Biochemist: The target is an allene oxide cyclase barrel-like domain-containing protein from Streptomycetaceae.

Target sequence: MSGDANTEISFNGLKEISHIEMHLPESGKEGPGTTVTFYCELLDADGRQIGKTVEGFGQVYLDPADKRVKELVTATDELADGSIFWTGVIDIESIIKGEPQIARAFGTSGRYRGKVGTRSLTIVGREDATTTVFTTEISLTD

Starting minibinder: MRVELPVDPNTTDEELLEILYDAIQSFYLQHYRKGLAGDPEVVAELKRLIELFDAAVDRIAARR

Predicted complex (target, then binder):
């Protein structure tokens, strides 16, 4: 058996092009009560697509503990050699200011199976009404 | 609304992550498709599942 996949796996500076569909609450206003579905292309530094993000779901809510608007998020990154599930709480008021947000990650297949770590998102900008670009870092280990 | 997780005292954190991965995805699909997204009970339960996931990842990482 060749060595299992690396003990540590890193993807640095990936470009995430996120295609977002908002399902607004009855008020018709963005914010708490909004549900989000999304999918992404994942590009390396050279602009080559190395994977995609699928089954992206988010739930926007007002956190009573600190009265900040946040999003519960989950998705799966599908890469050539396996898949990585990630989930977390995004502080929306922080992410729009450019602060990185950190989700927890878990390898679900292939080279990443069983590894754990983080999957970050830092906003770059909005390309249009439904498309937002992030940079992302993925760090996994045994 | 409380998801029942198939765990026992012998369930490892690694096993718990597999269980939670499935539970979180299933919960989203079940409630999103039925138009229950945004329901405070749904939000609370999803948050609980995610927090359990976070804690399990952190416990595994701490063993490094």
């Amino acid at each position: 058996m060749s060595g299992d996949a690396n003990t540590e796996i890193s993807f640095n500076g990936l470009k995430e092009i996120s295609h977002i569909e908002m399902h607004l609450p009855e008020s018709g206003k963005e914010g708490p009560g909004t549900t989000v579905t999304f999918y992404c292309e994942l590009l390396d530094a050279d602009g080559r697509q190395i994977g995609k993000t699928v089954e992206g779901f988010g739930q926007v809510y007002l956190d009573p503990a600190d009265k900040r608007v946040k999003e519960l998020v989950t998705a799966t990154d599908e890469l050539a050699d396996g898949s990585i599930f990630w989930t977390g709480v995004i502080d929306i008021e922080s992410i729009i200011k450019g602060e990185p947000q950190i989700a927890r990650a878990f390898g679900t297949s292939g080279r990443y199976r069983g590894k754990v770590g983080t999957r970050s998102l830092t906003i770059v900008g909005r390309e249009d009404a439904t498309t937002t670009v992030f940079t992302t870092e993925i760090s996994l280990t045994d | 609304m409380r998801v029942e997780l198939p765990v026992d005292p012998n369930t490892t954190d690694e096993e718990l992550l597999e269980i939670l991965y499935d539970a979180i995805q299933s919960f989203y699909l079940q409630h999103y498709r039925k138009g229950l997204a945004g329901d405070p009970e749904v939000v609370a339960e999803l948050k609980r599942l995610i927090e359990l996931f976070d804690a399990a990842v952190d416990r595994i990482a701490a063993r490094r």

Structural biologist: All the structures and changes in binding here come from prediction, with no measurement behind them.

Biochemist: What does Y32H/R64K do to the binder?

Structural biologist: Expected binding is about the same, so the starting sequence remains the working design. In the first helix, Y32 hydrogen bonds to the target's H23 and lies against T35 and T37, all of which the smaller histidine only grazes. At the C-terminus, lysine keeps arginine's hydrogen bond to the backbone of the target's D142. Tyrosine's contacts appear dispensable.

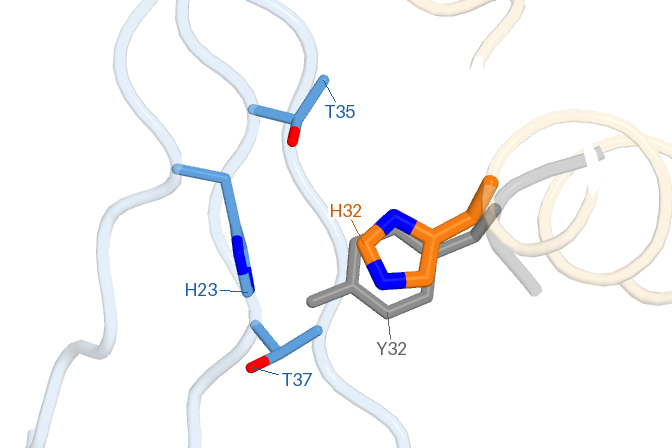
Y32H beside the target's H23, T35 and T37, with the old side chain gray, the new one orange and target residues blue. Here and below, any dashes link polar atoms that lie close in one sampled model; the text counts only contacts that most of the models share.

Biochemist: And E18L/V57F, one in each helix?

Structural biologist: That mutant is expected to be a much weaker binder, and is dropped. Leucine touches the target's F106 as glutamate did. Phenylalanine keeps valine's contacts with the target's R104 and V116 and adds G117. The ring may be too bulky there, but the contacts don't establish a cause.

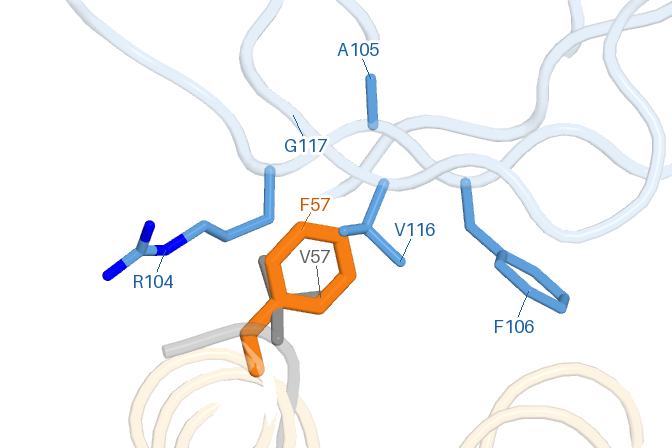
V57F near the target's R104, V116 and G117.

Biochemist: How about F53M/D58G, in the second helix?

Structural biologist: We expect a far weaker binder. F53 sits among the target's F85, T87, R104 and F106, and flexible methionine no longer touches R104. Glycine gives up the salt bridge from D58 to that arginine, though the binder's D54 forms one. Losing the ring or loosening the helix with glycine could each be costly.

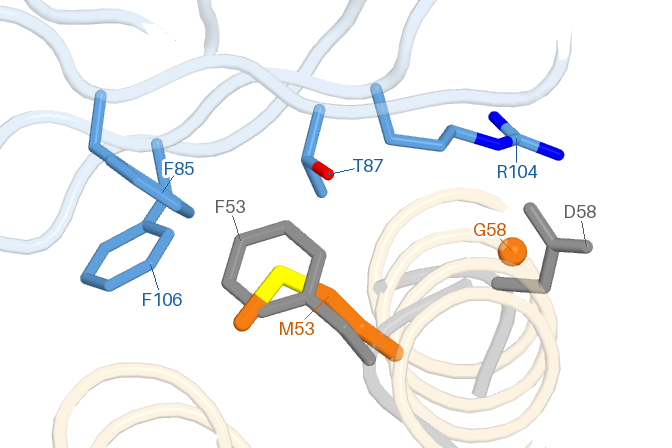
F53M/D58G with the target's F85, T87, R104 and F106.

Biochemist: What happens with L17F/G38L?

Structural biologist: It too should be a much weaker binder. In the first helix, phenylalanine adds the target's V116 to leucine's contact with F106. In the loop between the helices, leucine touches the target's Q59, but glycine's backbone hydrogen bond to it disappears. The loop may need a backbone shape that only glycine adopts easily.

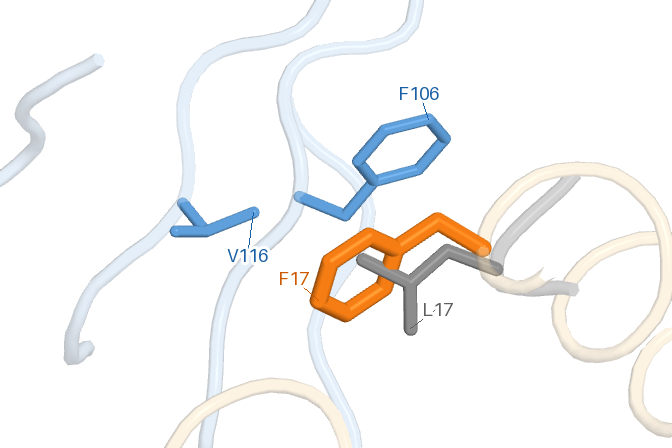
L17F next to the target's F106 and V116.

Biochemist: What about E18F/I50L?

Structural biologist: No real change in binding is expected, and neither replacement stays. F18 spreads from the target's F106 to T108 and R113. In the second helix, I50 touches the target's L72, T87 and G88, whereas leucine keeps only G88. Gain and loss may cancel.

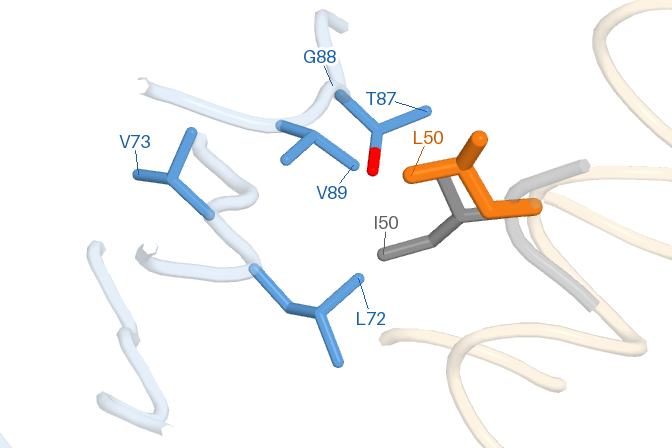
I50L near the target's L72, T87 and G88.

Biochemist: And L17F/V43T?

Structural biologist: A weaker binder is expected. F17 again touches the target's F106 and V116. Early in the second helix, valine lies against the target's Q59 and Y61; threonine keeps Y61 and hydrogen bonds to Q59. That bond may not repay the loss of a nonpolar surface, though F17 could equally be responsible.

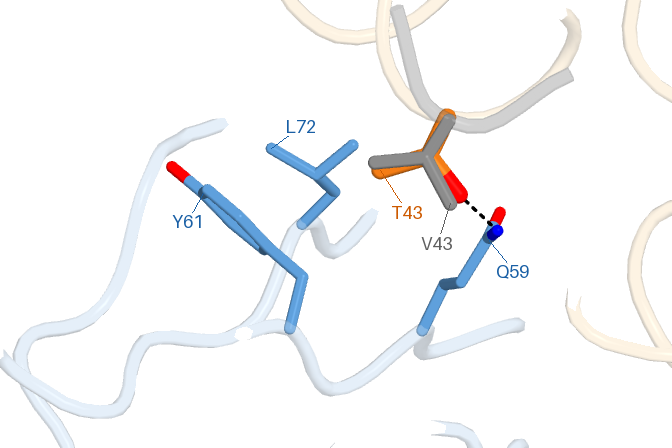
V43T beside the target's Q59 and Y61.

Biochemist: How does A37L/V43I fare?

Structural biologist: It is expected to be a stronger binder and becomes the working design. In the loop, alanine touches the target's T35, while leucine reaches Q59. Isoleucine keeps valine's contacts with the target's Q59 and Y61, and the binder's K47 gains a salt bridge to the target's D63. Larger nonpolar side chains plausibly cover this strand better, but I can't divide the credit.

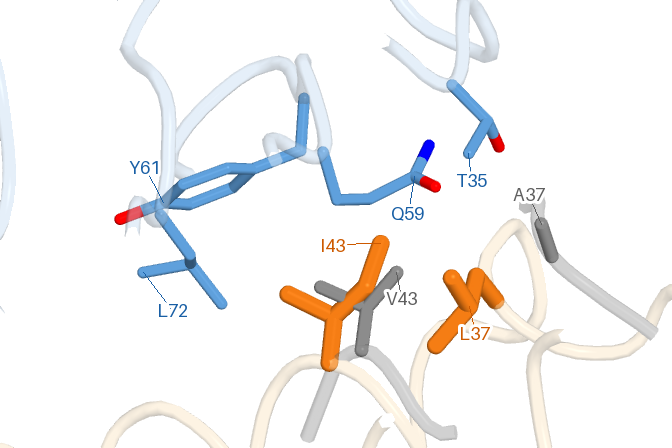
A37L/V43I with the target's T35, Q59 and Y61.

Biochemist: What does L29H/D54I do on that background?

Structural biologist: It should be about as strong a binder, so it isn't kept. In the first helix, histidine meets the target's F57, where leucine has no steady contact. In the second, isoleucine rests against the target's R104 as aspartate did, so a charge seems optional there.

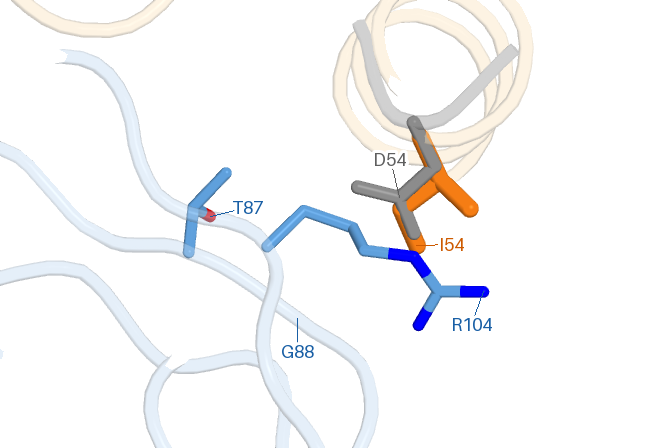
D54I near the target's T87, G88 and R104.

Biochemist: And Q25R/L46A?

Structural biologist: The prediction is a stronger binder, and both replacements join the working design. In the first helix, arginine turns glutamine's hydrogen bond with the target's E55 into a salt bridge, while losing contact with F85. In the second, alanine largely gives up leucine's contact with the target's L72. The binder's Y28 now hydrogen bonds to the target's Q59, perhaps because alanine leaves room. Either the charge pairing or that space could account for the gain.

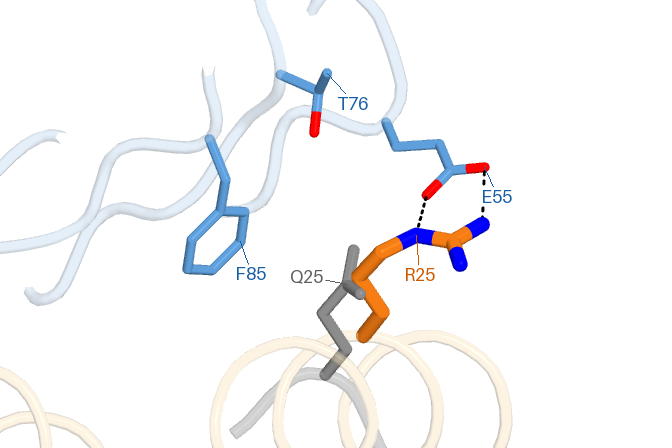
Q25R with the target's E55, T76 and F85.

Biochemist: What comes of Y21F/D58E?

Structural biologist: Expected binding hardly moves, and the working design stands. In the first helix, phenylalanine covers the target's F85, F106 and T108 just as tyrosine does, suggesting the hydroxyl is unnecessary. E58 loses aspartate's salt bridge to the target's R104, with no evident cost.

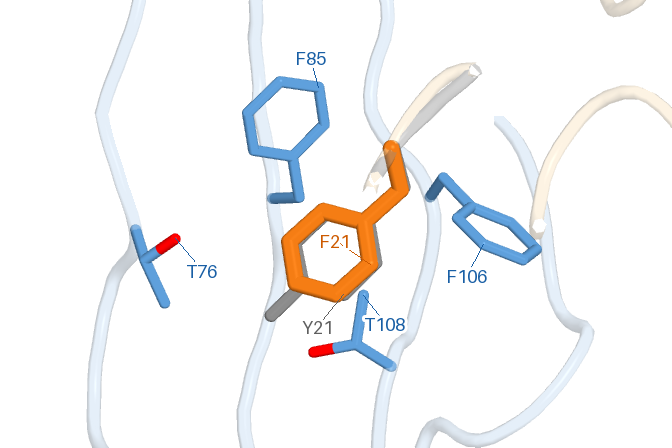
Y21F against the target's F85, F106 and T108.

Biochemist: How about V57D/R64K?

Structural biologist: This one is expected to be a far weaker binder. Aspartate forms a salt bridge with the target's R104 but loses valine's nonpolar contact with V116. K64 hydrogen bonds to the target's backbone at T141 and D142. Since R64K is tolerated alongside Y32H, I suspect the aspartate, which would be costly to strip of water beside a greasy patch.

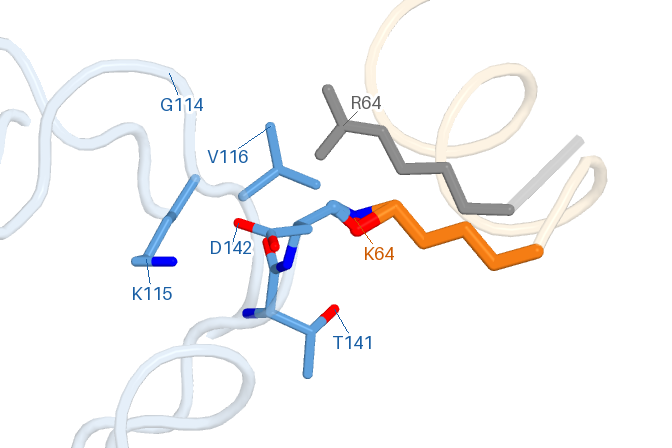
R64K near the target's T141 and D142.

Biochemist: What about I43L/F53L?

Structural biologist: It should be a weaker binder. L43 keeps the target's Q59 and Y61 and adds L72. L53 retains only the target's F85, losing T87, R104 and F106. Together with the methionine mutant, this suggests that position 53 needs a broad ring, although neither replacement appears alone.

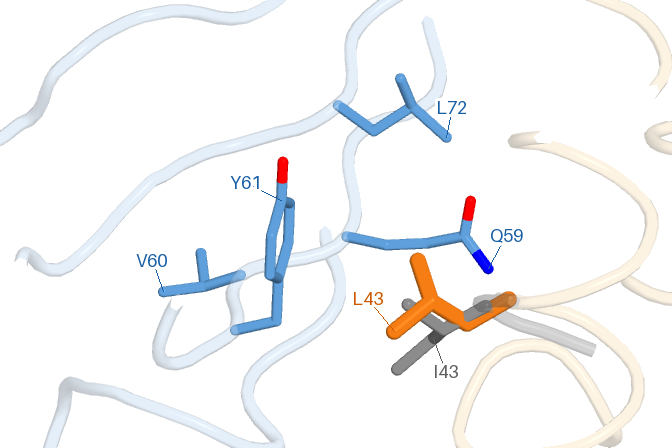
I43L beside the target's Q59, Y61 and L72.

Biochemist: And Y28W/G38Y?

Structural biologist: We expect a weaker binder. In the first helix, tryptophan extends tyrosine's contacts with the target's F57, Q59 and T74 to G58 and L72, but loses the hydrogen bond to Q59. Y38, like glycine here, makes little contact, yet the neighboring L37 loses its own backbone hydrogen bond to the target's Q59. The added bulk may displace the loop.

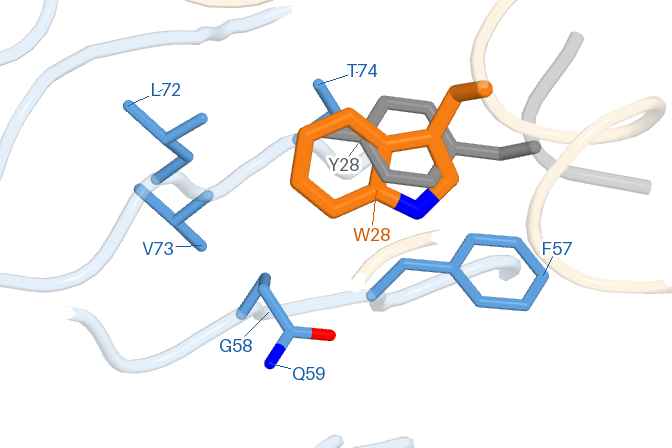
Y28W among the target's F57, G58, Q59, L72 and T74.

Biochemist: What does L17K/I24E do, in the first helix?

Structural biologist: A much weaker binder is the expectation. Lysine keeps the target's F106, adds V116 and hydrogen bonds to the backbone of G114. Glutamate stays against the target's F85, as isoleucine did, and hydrogen bonds to T87. Both put charges against aromatic rings, and the new bonds probably can't repay the cost of shedding water.

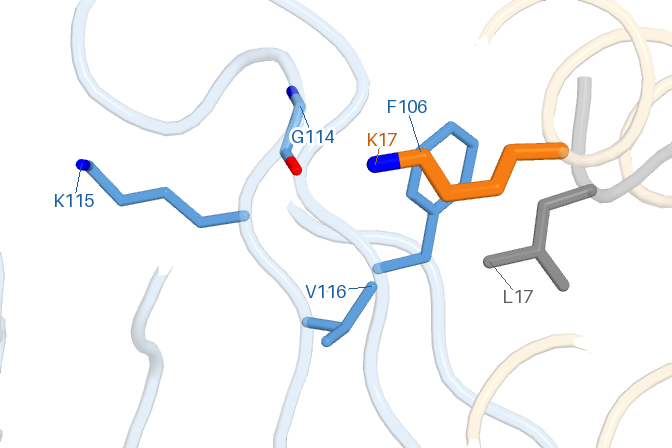
L17K with the target's F106, G114 and V116.

Biochemist: How does Y28R/K47M fare?

Structural biologist: It is expected to be a weaker binder. Arginine keeps the hydrogen bond to the target's Q59 and adds bonds to the backbone of F57 and L72. In the second helix, methionine lies against the target's Y61 and L72 as lysine did. Tyrosine's rigid ring may fit better than a flexible, charged chain, but the contacts give no clear answer.

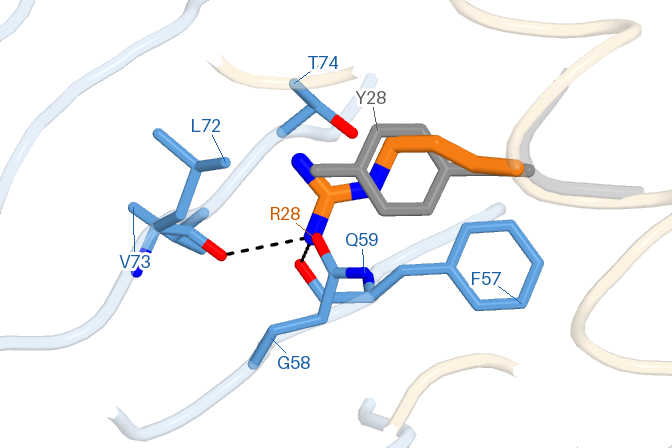
Y28R near the target's F57, Q59, L72 and T74.

Biochemist: And L37F/R64N?

Structural biologist: Predicted again to be a weaker binder. Phenylalanine keeps leucine's contacts with the target's T35 and F57 and its backbone bond to Q59, and also leans on Q59. Asparagine retains the backbone bond to the target's D142 but otherwise loses touch with it. The binder's D54 also loses a salt bridge to the target's R104, so the cause is uncertain.

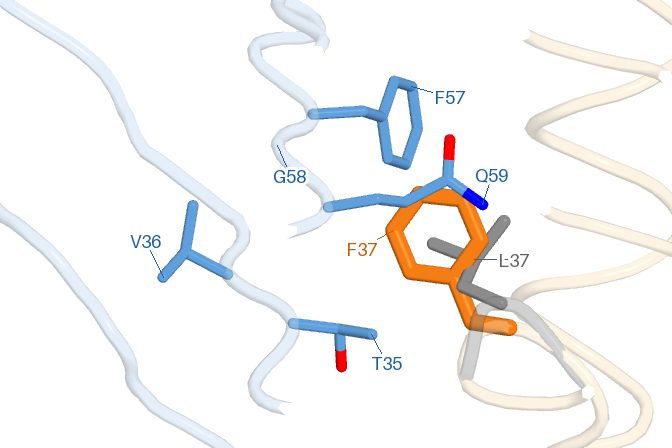
L37F beside the target's T35, F57 and Q59.

Biochemist: What happens with L17T/A46K?

Structural biologist: We expect a far weaker binder. Threonine still touches the target's F106, with less nonpolar surface than leucine. Lysine fills the space beside alanine, hydrogen bonding to the target's Q59 and touching L72. A charged chain may crowd that spot, though every mutant that replaces L17 also has weaker predicted binding.

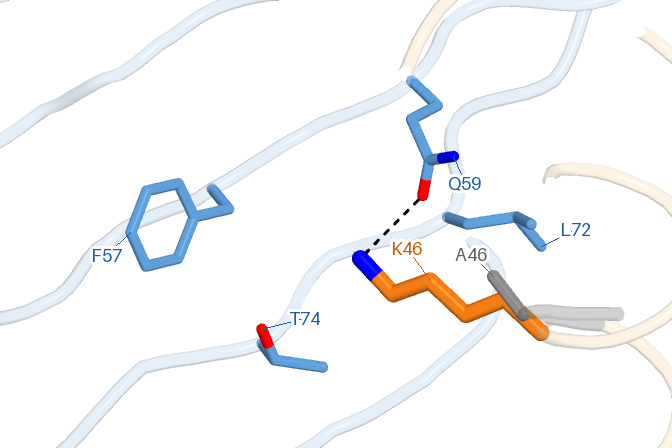
A46K with the target's Q59 and L72.

Biochemist: What about D58N/I60L, late in the second helix?

Structural biologist: It should be neither a stronger nor a weaker binder, and isn't kept. Leucine touches the target's V116 as isoleucine does, while asparagine loses the salt bridge to R104. As with D58E, the bridge seems expendable, so its loss probably doesn't explain the F53M/D58G result.

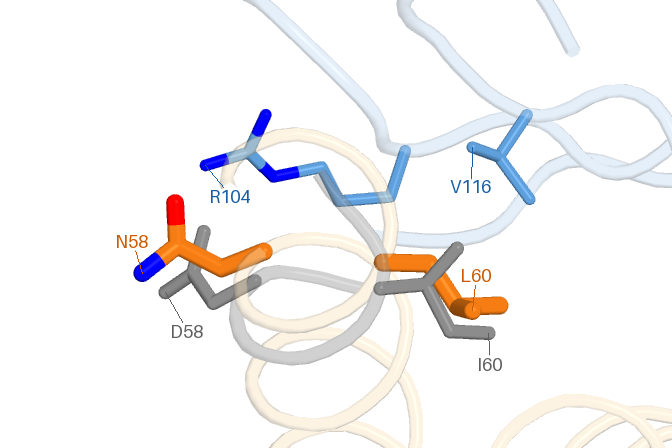
D58N/I60L near the target's R104 and V116.

Biochemist: And L37Q/G38A?

Structural biologist: That is expected to be a weaker binder. Glutamine keeps the target's T35 and the backbone bond to Q59, but loses leucine's contact with F57. Alanine, like glycine, only brushes the target's G33 and T35. Lost nonpolar contact or a strained loop could each explain it.

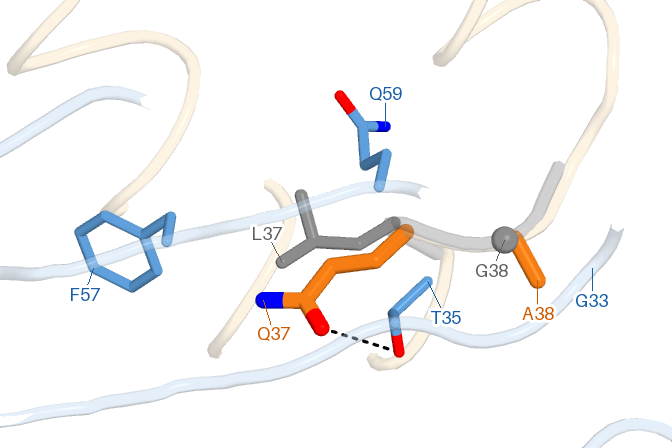
L37Q/G38A with the target's G33, T35, F57 and Q59.

Biochemist: Which design comes out best overall?

Structural biologist: The one carrying Q25R/A37L/V43I/L46A. It is expected to be a much stronger binder than the starting design, and its interface is predicted with confidence.

Final sequence: MRVELPVDPNTTDEELLEILYDAIRSFYLQHYRKGLLGDPEVIAEAKRLIELFDAAVDRIAARR

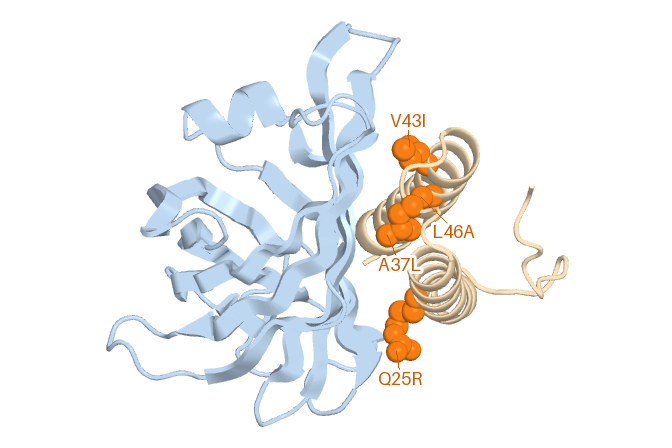
The whole final complex, with the target pale blue, the binder pale orange and side chains that differ from the start as orange spheres.

Biochemist: So what does this target want from a binder?

Structural biologist: The predictions favor nonpolar side chains across its strands, though paired replacements make each assignment an inference. Around the target's F85, F106 and V116, they favor binder rings at 21 and 53, with L17, I24 and V57 alongside. Near the target's F57, Q59 and Y61, they favor the binder's Y28, L37 and I43, with a small residue at 46 and glycine at 38 in the loop. Arginine at 25 suits the target's E55. Binder positions 32, 54 and 58 appear more forgiving.

The predictions argue against charges at binder positions 17, 24, 46 and 57, shrinking F53, and enlarging G38 or V57. Above all, they warn against trading a snug nonpolar contact for an extra hydrogen bond or salt bridge within those greasy patches.